The target was an (S)-ureidoglycine aminohydrolase cupin domain-containing protein.

Target sequence: MTKLIRLVPEGSKGLEPCAVVPAEALLPGSAQPVERGAIELSDGETTGGIWEATPYAESFDNYPFHEMAHVISGRVVITPAGGEAQSFGPGDTYLMEKGFTGTFEVTETLRKFYFVAA

Starting nanobody, numbered sequentially along the chain: QVQLQESGGGLVQAGGSLRLSCAASGRTISTYTMGWYRQAPGKEREFVATIIGDDITNYADSVKGRFTISRDNAKNTVYLQMNSLKPEDTAVYYCAAMKRGYPMVYPFAAAYDYWGQGTQVTVSS

This is the structural model for those sequences.
Amino acid sequence: MTKLIRLVPEGSKGLEPCAVVPAEALLPGSAQPVERGAIELSDGETTGGIWEATPYAESFDNYPFHEMAHVISGRVVITPAGGEAQSFGPGDTYLMEKGFTGTFEVTETLRKFYFVAA
Amino acid sequence: QVQLQESGGGLVQAGGSLRLSCAASGRTISTYTMGWYRQAPGKEREFVATIIGDDITNYADSVKGRFTISRDNAKNTVYLQMNSLKPEDTAVYYCAAMKRGYPMVYPFAAAYDYWGQGTQVTVSS
């Protein structure tokens, strides 16, 4: 194993159905998203890959991880509690830090590269 | 407070089957993301399988097609059916629970809040 992974928007083995957004986290009136993803790296401390979701909205309370994400397609609006909404679309990269409280709203089917660390 | 107790481990010949159970007490786990991990001597703990909600399942490549995770919410219990067992499957198997699921972190051991004590599975050649 070379320890080097080329990430591609479709995943090295394609995207698989997943359902990681719990119904109790959805904002009132939100649809349950249809999700797909690929995990390209996972160890006891980090995970990274591709995630895709149809429009939906959820809340976070004290998010327990650092997450870097690069938007491949679609759009998400992230609003910190007590702060201003920011919109991220194709080519944008964001960090959501441990402790984040706020909302995460997918407004156009979102596909992103992500990297998560505890 | 959730306590997890694994059972069903043991010694089995290669090609055989075992079914592991993880009984939860303290709280209902019907909304939790549940997972199985394993750790062989001298190796790091590795992801085996997870179940999200009622029927969304994910597996490590090394077990896909041979292992099946399932849940019985009426019994507050999660299962791992292990078929076509290989010596490489020998490990202590741990049940784990994540109170709230987060996107794409389910194979990530640090995401799980509660862990069982483990049950030994030994596959002889």

All structures and binding outcomes here were predicted by computer, and none was measured.

The first variant combined G101S and A110V in the binder's CDR3. Gly101 had only grazed target Val20 and Pro22, and Ala110 had lain at the edge of target Gly44, Phe65 and Ala118. With both mutations in place, predicted binding rose, and this variant became the running best. Ser101 kept the same faint contacts, while Val110 brushed only Ala118. These contacts did not explain the gain, and neither mutation could be credited alone.

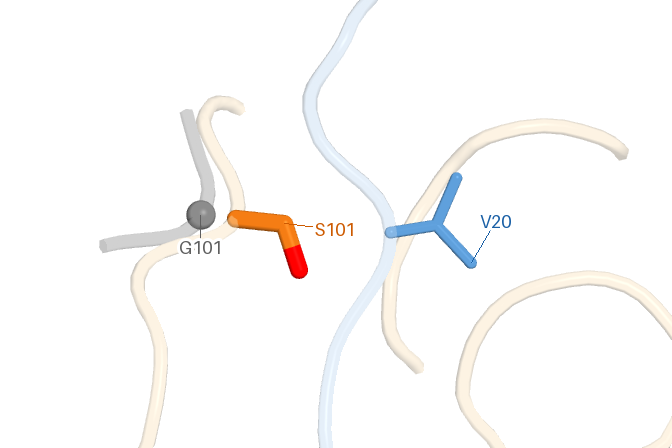
G101S beside target Val20, with the old residue in gray, the new one in orange and the target in blue. In every panel, a dashed line is a polar contact in that particular model; the text goes by what most predictions agree on, which may be fewer bonds.

Next came F108L in CDR3, where Phe108 had rested against target Gly44, Glu45, Thr46, Thr47, Phe65, Val116 and Ala118. Relative to the running best, modelled affinity was raised, and the mutation was kept. Leu108 held on to the stretch from Gly44 to Thr47, although binder Tyr102 lost its contact with target Phe65. A smaller hydrophobic side chain may have fitted against this stretch more easily than the ring.

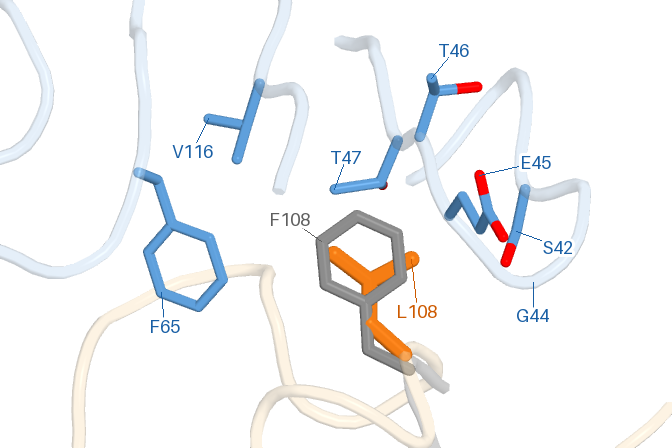
F108L with target Gly44 to Thr47, Phe65 and Val116.

M104G removed a CDR3 side chain that had nestled among target Cys18, Gly37, Ala38, Ile39, Trp51 and Tyr114, while its backbone hydrogen-bonded to target Thr47. The affinity prediction was a decline from the running best, so Met104 stayed. Gly104 retained only the hydrogen bond, and a salt bridge appeared between binder Asp61 and target Lys13. Emptying a largely hydrophobic pocket was the likely cost.

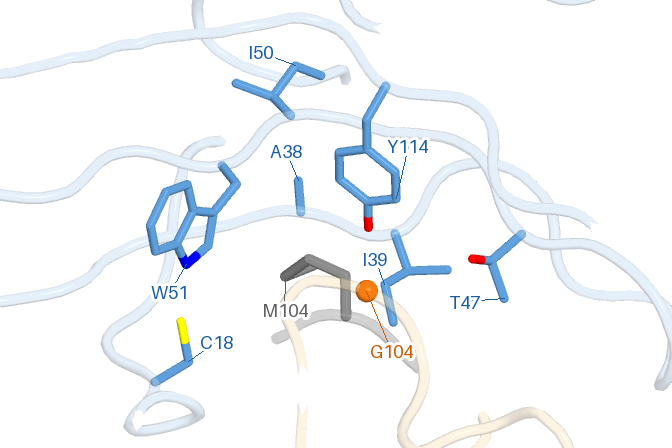
M104G among target Cys18, Ile39, Thr47, Trp51 and Tyr114.

I52Y in CDR2 was paired with A111W in CDR3. Ile52 had leaned on target Ala19 and Val20, and Ala111 had just reached target Phe65. With these two substitutions, affinity was expected to decrease sharply, and neither was kept. The model could not place the binder reliably. One or both of the larger rings may have crowded the interface, but their effects could not be separated.

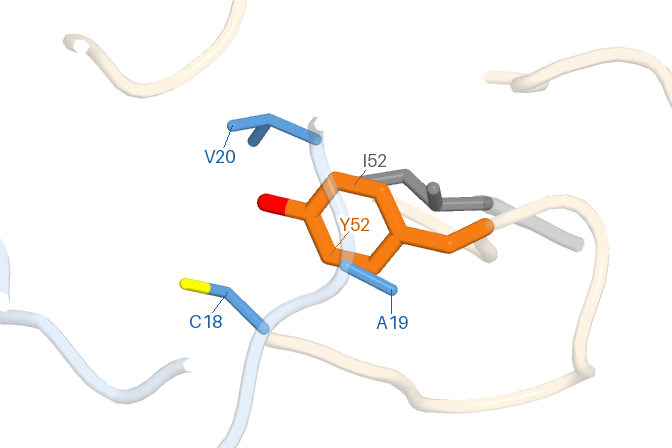
I52Y near target Cys18, Ala19 and Val20.

V105Y replaced a CDR3 valine that had sat against target Phe65. According to the structural model, it greatly decreased binding, and the running best stood. Tyr105 hydrogen-bonded to target Tyr63 and Glu67 and touched Tyr63, Phe65 and Val116. However, the binder's Met104 backbone lost its bond to target Thr47, and binder Leu108 traded target Gly44 for Phe65. The ring probably made its new contacts at the price of displacing the surrounding loop.

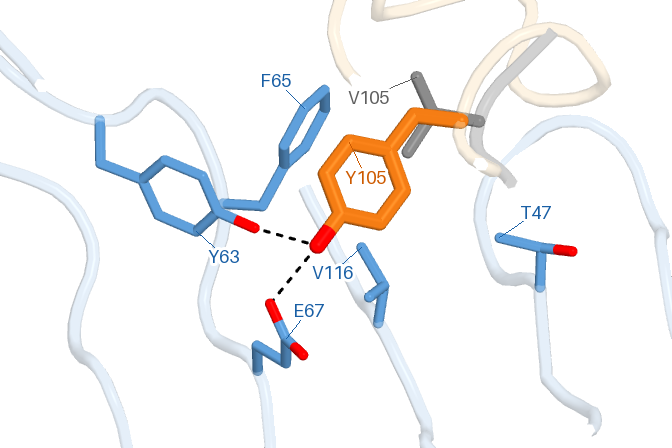
V105Y with target Thr47, Tyr63, Phe65, Glu67 and Val116.

Another variant joined M104G to P107L in CDR3. Met104 had filled the pocket around target Trp51 and Tyr114, and Pro107 had lain on target Ile39 and Ser42. As a result of the pair, computed affinity decreased, and both were dropped. Gly104 barely reached the target and no longer bonded to its Thr47. Leu107 kept the proline's partners, and binder Pro103 gained target Val20 and Tyr114. Since M104G had already scored poorly alone, the missing methionine could account for the decline, leaving the leucine's effect uncertain.

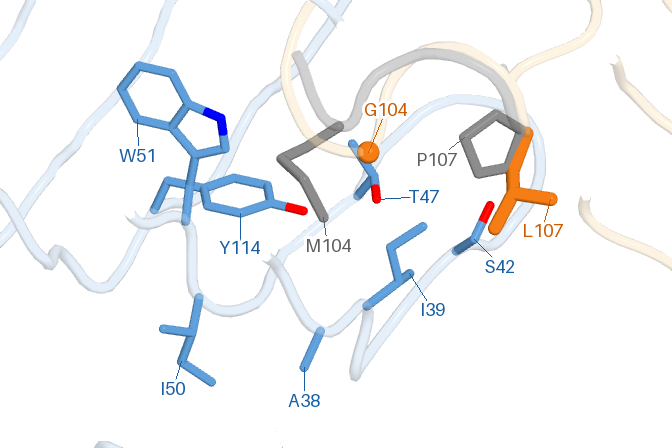
M104G and P107L with target Ile39, Ser42, Thr47, Trp51 and Tyr114.

P107Y put an aromatic ring where the binder's proline had met target Ile39 and Ser42. With it in place, predicted binding fell steeply, so Pro107 remained. Tyr107 touched the same two residues and binder Leu108 gained target Phe65, but binder Met104 lost its backbone bond to target Thr47 and binder Arg100 left target Phe60. Proline restricts the backbone and may have held CDR3 in a shape that suited that bond.

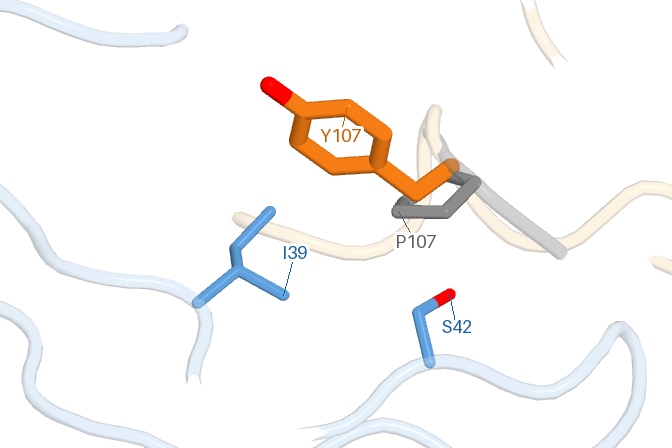
P107Y against target Ile39 and Ser42.

M104W enlarged the binder residue that had reached target Cys18, Gly37 to Ile39, Trp51 and Tyr114. Relative to the running best, modelled affinity was much lowered, and the mutation was discarded. Trp104 kept the backbone bond to target Thr47 and contacted Trp51, Tyr114 and Val116, but gave up Cys18 and Gly37 to Ile39. Binder Arg100 also lost target Phe60. The rigid indole apparently could not follow the flexible methionine into that side of the pocket.

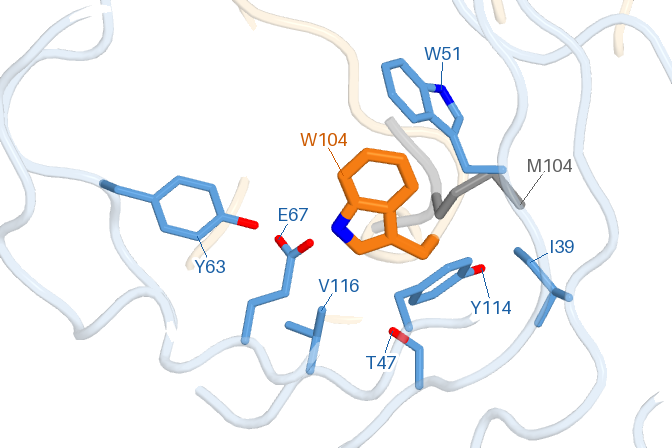
M104W among target Ile39, Thr47, Trp51, Tyr114 and Val116.

S101M and P107A were made together. Binder Ser101 had skimmed target Val20 and Pro22, while Pro107 had rested on target Ile39 and Ser42. The predicted affinity showed a large decline from the running best, and neither was carried forward. No dependable bound arrangement emerged. Loss of the proline's rigidity would fit the other substitutions at 107, though the longer side chain at 101 could also have contributed.

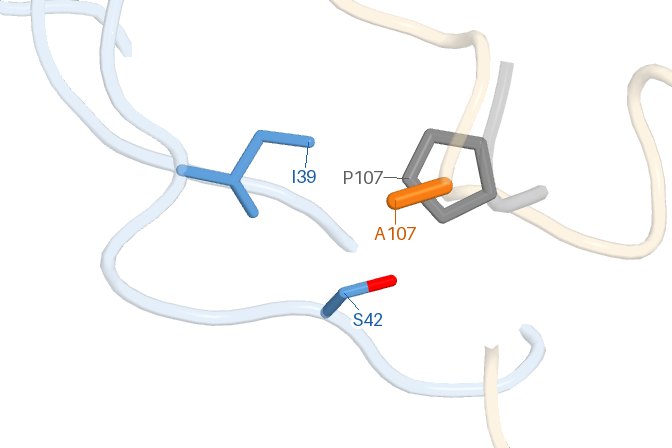
P107A beside target Ile39 and Ser42.

S101V with M104R changed the same lightly engaged serine along with the methionine seated by target Ile39, Trp51 and Tyr114. Affinity was expected to decrease greatly in this case, and the running best was unchanged. The complex was too uncertain for contacts to be read. Burying a charge in a largely nonpolar pocket was a plausible cause, although the arginine was not tested alone.

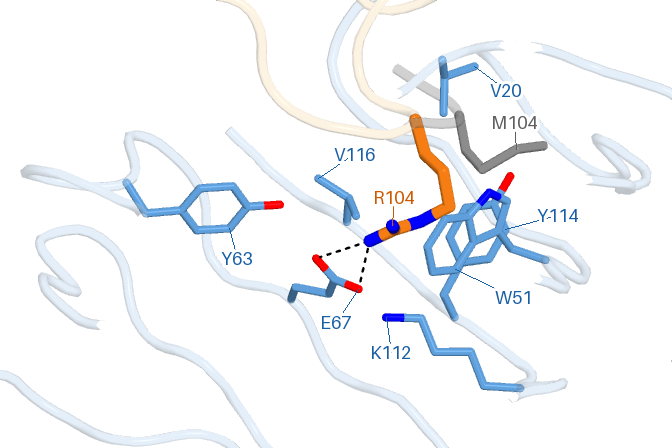
M104R with target Val20, Trp51, Glu67, Lys112 and Tyr114.

N58K altered a CDR2 asparagine that had made no lasting contact with the target. According to the structural model, it increased binding, and the variant became the running best. Lys58 formed a salt bridge with target Glu16 and a hydrogen bond to the backbone of target Pro17. Elsewhere, binder Pro107 gained target Thr47 and binder Arg100 lost target Phe60. The long, positive side chain probably helped by reaching an acidic residue that asparagine could not.

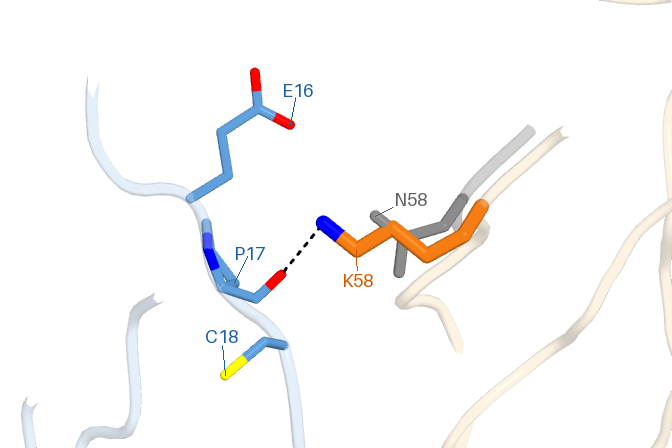
N58K with target Glu16, Pro17 and Cys18.

V105G stripped away the binder side chain that had leaned on target Phe65. As a result, computed affinity decreased, and Val105 was retained. Gly105 scarcely met Phe65. Binder Arg100, Tyr102 and Pro103 picked up contacts, but Met104 drew away from target Cys18, Gly37 and Ala38. Taken with V105Y, this suggested that a compact, branched residue both covered Phe65 and helped seat the neighboring methionine.

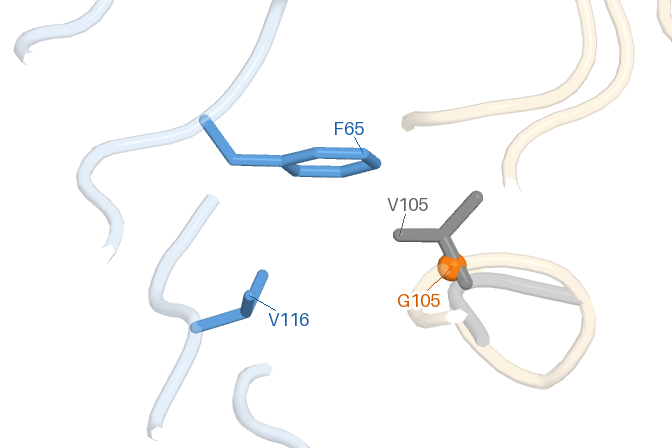
V105G near target Phe65 and Val116.

P103W and L108Q were combined in CDR3. In the running best, Pro103 had lain against target Trp51, and Leu108 against target Gly44 to Thr47 and Phe65. With both in place, predicted binding fell a long way, and the pair was dropped. Trp103 touched target Trp51, Phe60, Glu67 and Phe104 and hydrogen-bonded to Tyr63 and Glu67. Gln108 kept target Glu45 and Thr46 and bonded to Thr47, which lost its links to binder Met104 and Pro107. The new polar contacts seemingly did not repay the disturbance to the loop, though neither mutation could be singled out.

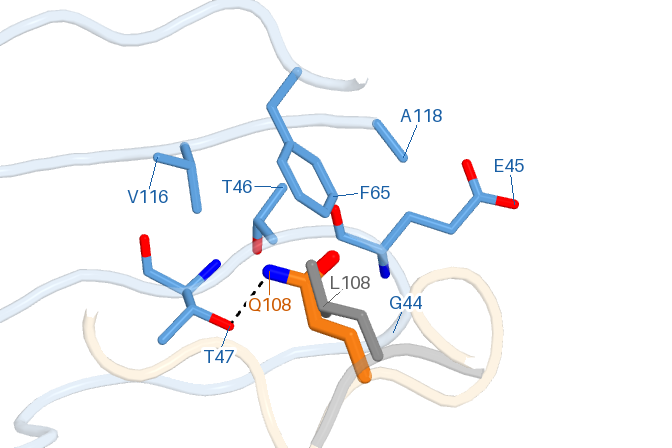
L108Q with target Gly44 to Thr47 and Phe65.

Y102I exchanged the CDR3 tyrosine that had covered target Tyr63 and Pro64. Relative to the running best, modelled affinity was sharply lowered, so Tyr102 stayed. Ile102 reached only Pro64. Binder Ile56 lost target Cys18, while binder Arg100 and Pro103 gained target Phe60 and Ala19, respectively. The aromatic contact with Tyr63 was probably something a shorter, branched side chain could not replace.

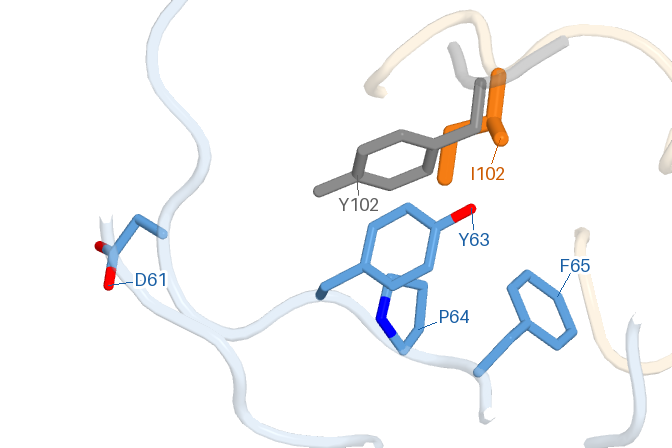
Y102I with target Asp61, Tyr63, Pro64 and Phe65.

S101I placed a larger, nonpolar residue where the binder's serine had brushed target Val20 and Pro22. The affinity prediction was a decline from the running best, and the serine was kept. Ile101 settled against Pro22, and binder Arg100 and Tyr102 gained target Phe60 and Phe65, respectively. The added contacts did not explain the result, though this position may simply suit a small residue.

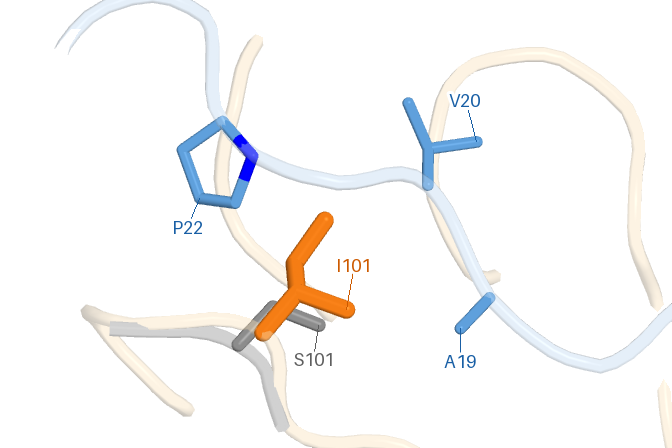
S101I beside target Ala19, Val20 and Pro22.

P107Y was then made in the design carrying Lys58, where Pro107 had touched target Thr47 as well as Ile39 and Ser42. In this setting, affinity was expected to decrease, and the mutation was not adopted. Tyr107 kept Ile39 and Ser42 but not Thr47. Binder Arg100 regained target Phe60, binder Ile56 lost target Cys18, and the bond from the Met104 backbone to target Thr47 disappeared again. That repeated loss supported a role for proline in shaping the loop.

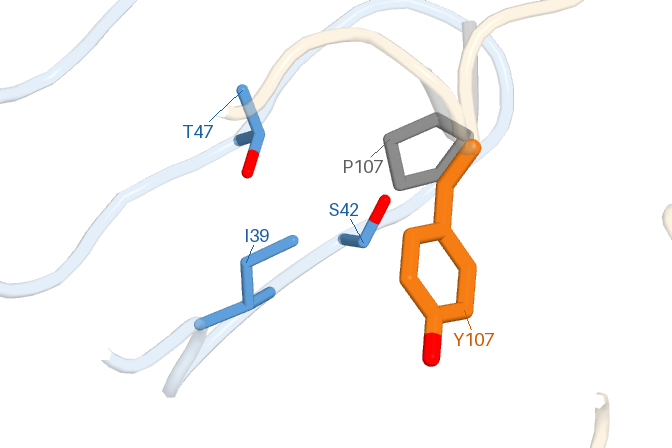
P107Y with target Ile39, Ser42 and Thr47.

Y102T put a small polar residue in place of the binder's ring on target Tyr63 and Pro64. According to the structural model, it decreased binding severely, and the running best stood. The binder had no trustworthy placement, so new contacts could not be assigned. As with isoleucine, removal of the broad aromatic surface was the likely problem.

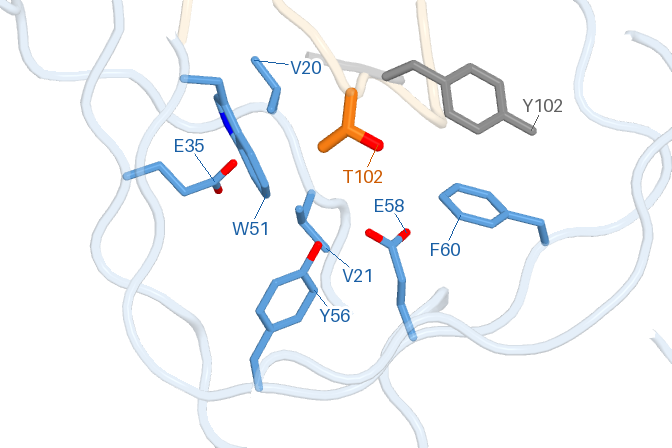
Y102T with target Val20, Trp51, Tyr56, Glu58 and Phe60.

P103L replaced the binder proline that had rested on target Trp51. As a result, computed affinity decreased greatly, and Pro103 was retained. Leu103 contacted target Trp51, Glu67 and Tyr114, and binder Arg100 and Ser101 gained target Phe60 and Val20, respectively. Target Thr47, however, lost both its bond to the Met104 backbone and its contact with Pro107. The same losses had accompanied the variant containing P103W, suggesting that a larger residue here pushed CDR3 out of position.

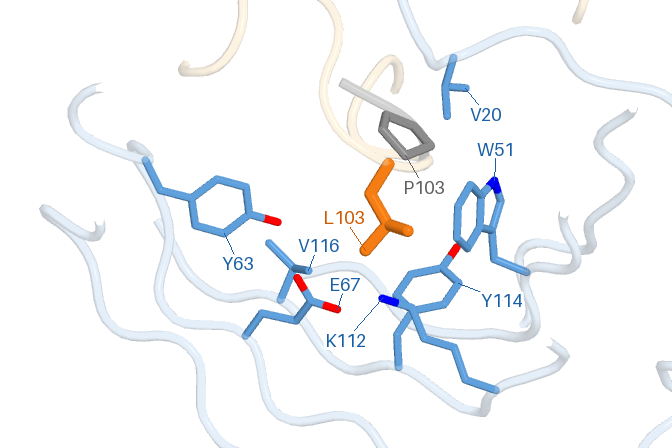
P103L among target Val20, Trp51, Glu67 and Tyr114.

The best design overall carried N58K, G101S, F108L and A110V. It was predicted to bind far better than the starting nanobody, and its interface was modelled with confidence.

Final sequence: QVQLQESGGGLVQAGGSLRLSCAASGRTISTYTMGWYRQAPGKEREFVATIIGDDITKYADSVKGRFTISRDNAKNTVYLQMNSLKPEDTAVYYCAAMKRSYPMVYPLAVAYDYWGQGTQVTVSS

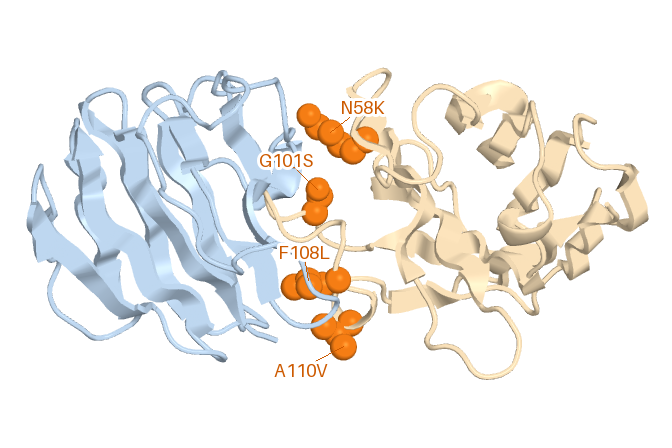
The whole final complex, with the target in pale blue, the binder in pale orange and the side chains that differ from the start as orange spheres.

The predictions favored a binder whose CDR3 laid a closely fitted, mostly hydrophobic surface on this target. At its center, flexible Met104 filled the pocket lined by target Cys18, Gly37 to Ile39, Trp51 and Tyr114, with its backbone bonded to target Thr47. Around it, the preferred binder residues were prolines at 103 and 107, an aromatic tyrosine at 102 over target Tyr63 and Pro64, a compact valine at 105 on target Phe65, and leucine rather than phenylalanine at 108 along target Gly44 to Thr47. Ser101 and Val110 were favored as a pair. Charge complementarity came from binder Lys58 with target Glu16, and from the unvaried binder Arg100 with target Glu58, while binder Ile52 and Ile56 covered the target's loop around Ala19.

The predictions disfavored emptying or overfilling the methionine pocket, removing the ring at 102, shrinking 105 to glycine, and adding bulk at 101, 103, 105 or 107. Extra contacts were a poor guide by themselves, and every variant that lost the backbone bond to target Thr47 was predicted to bind more weakly, whatever it gained elsewhere.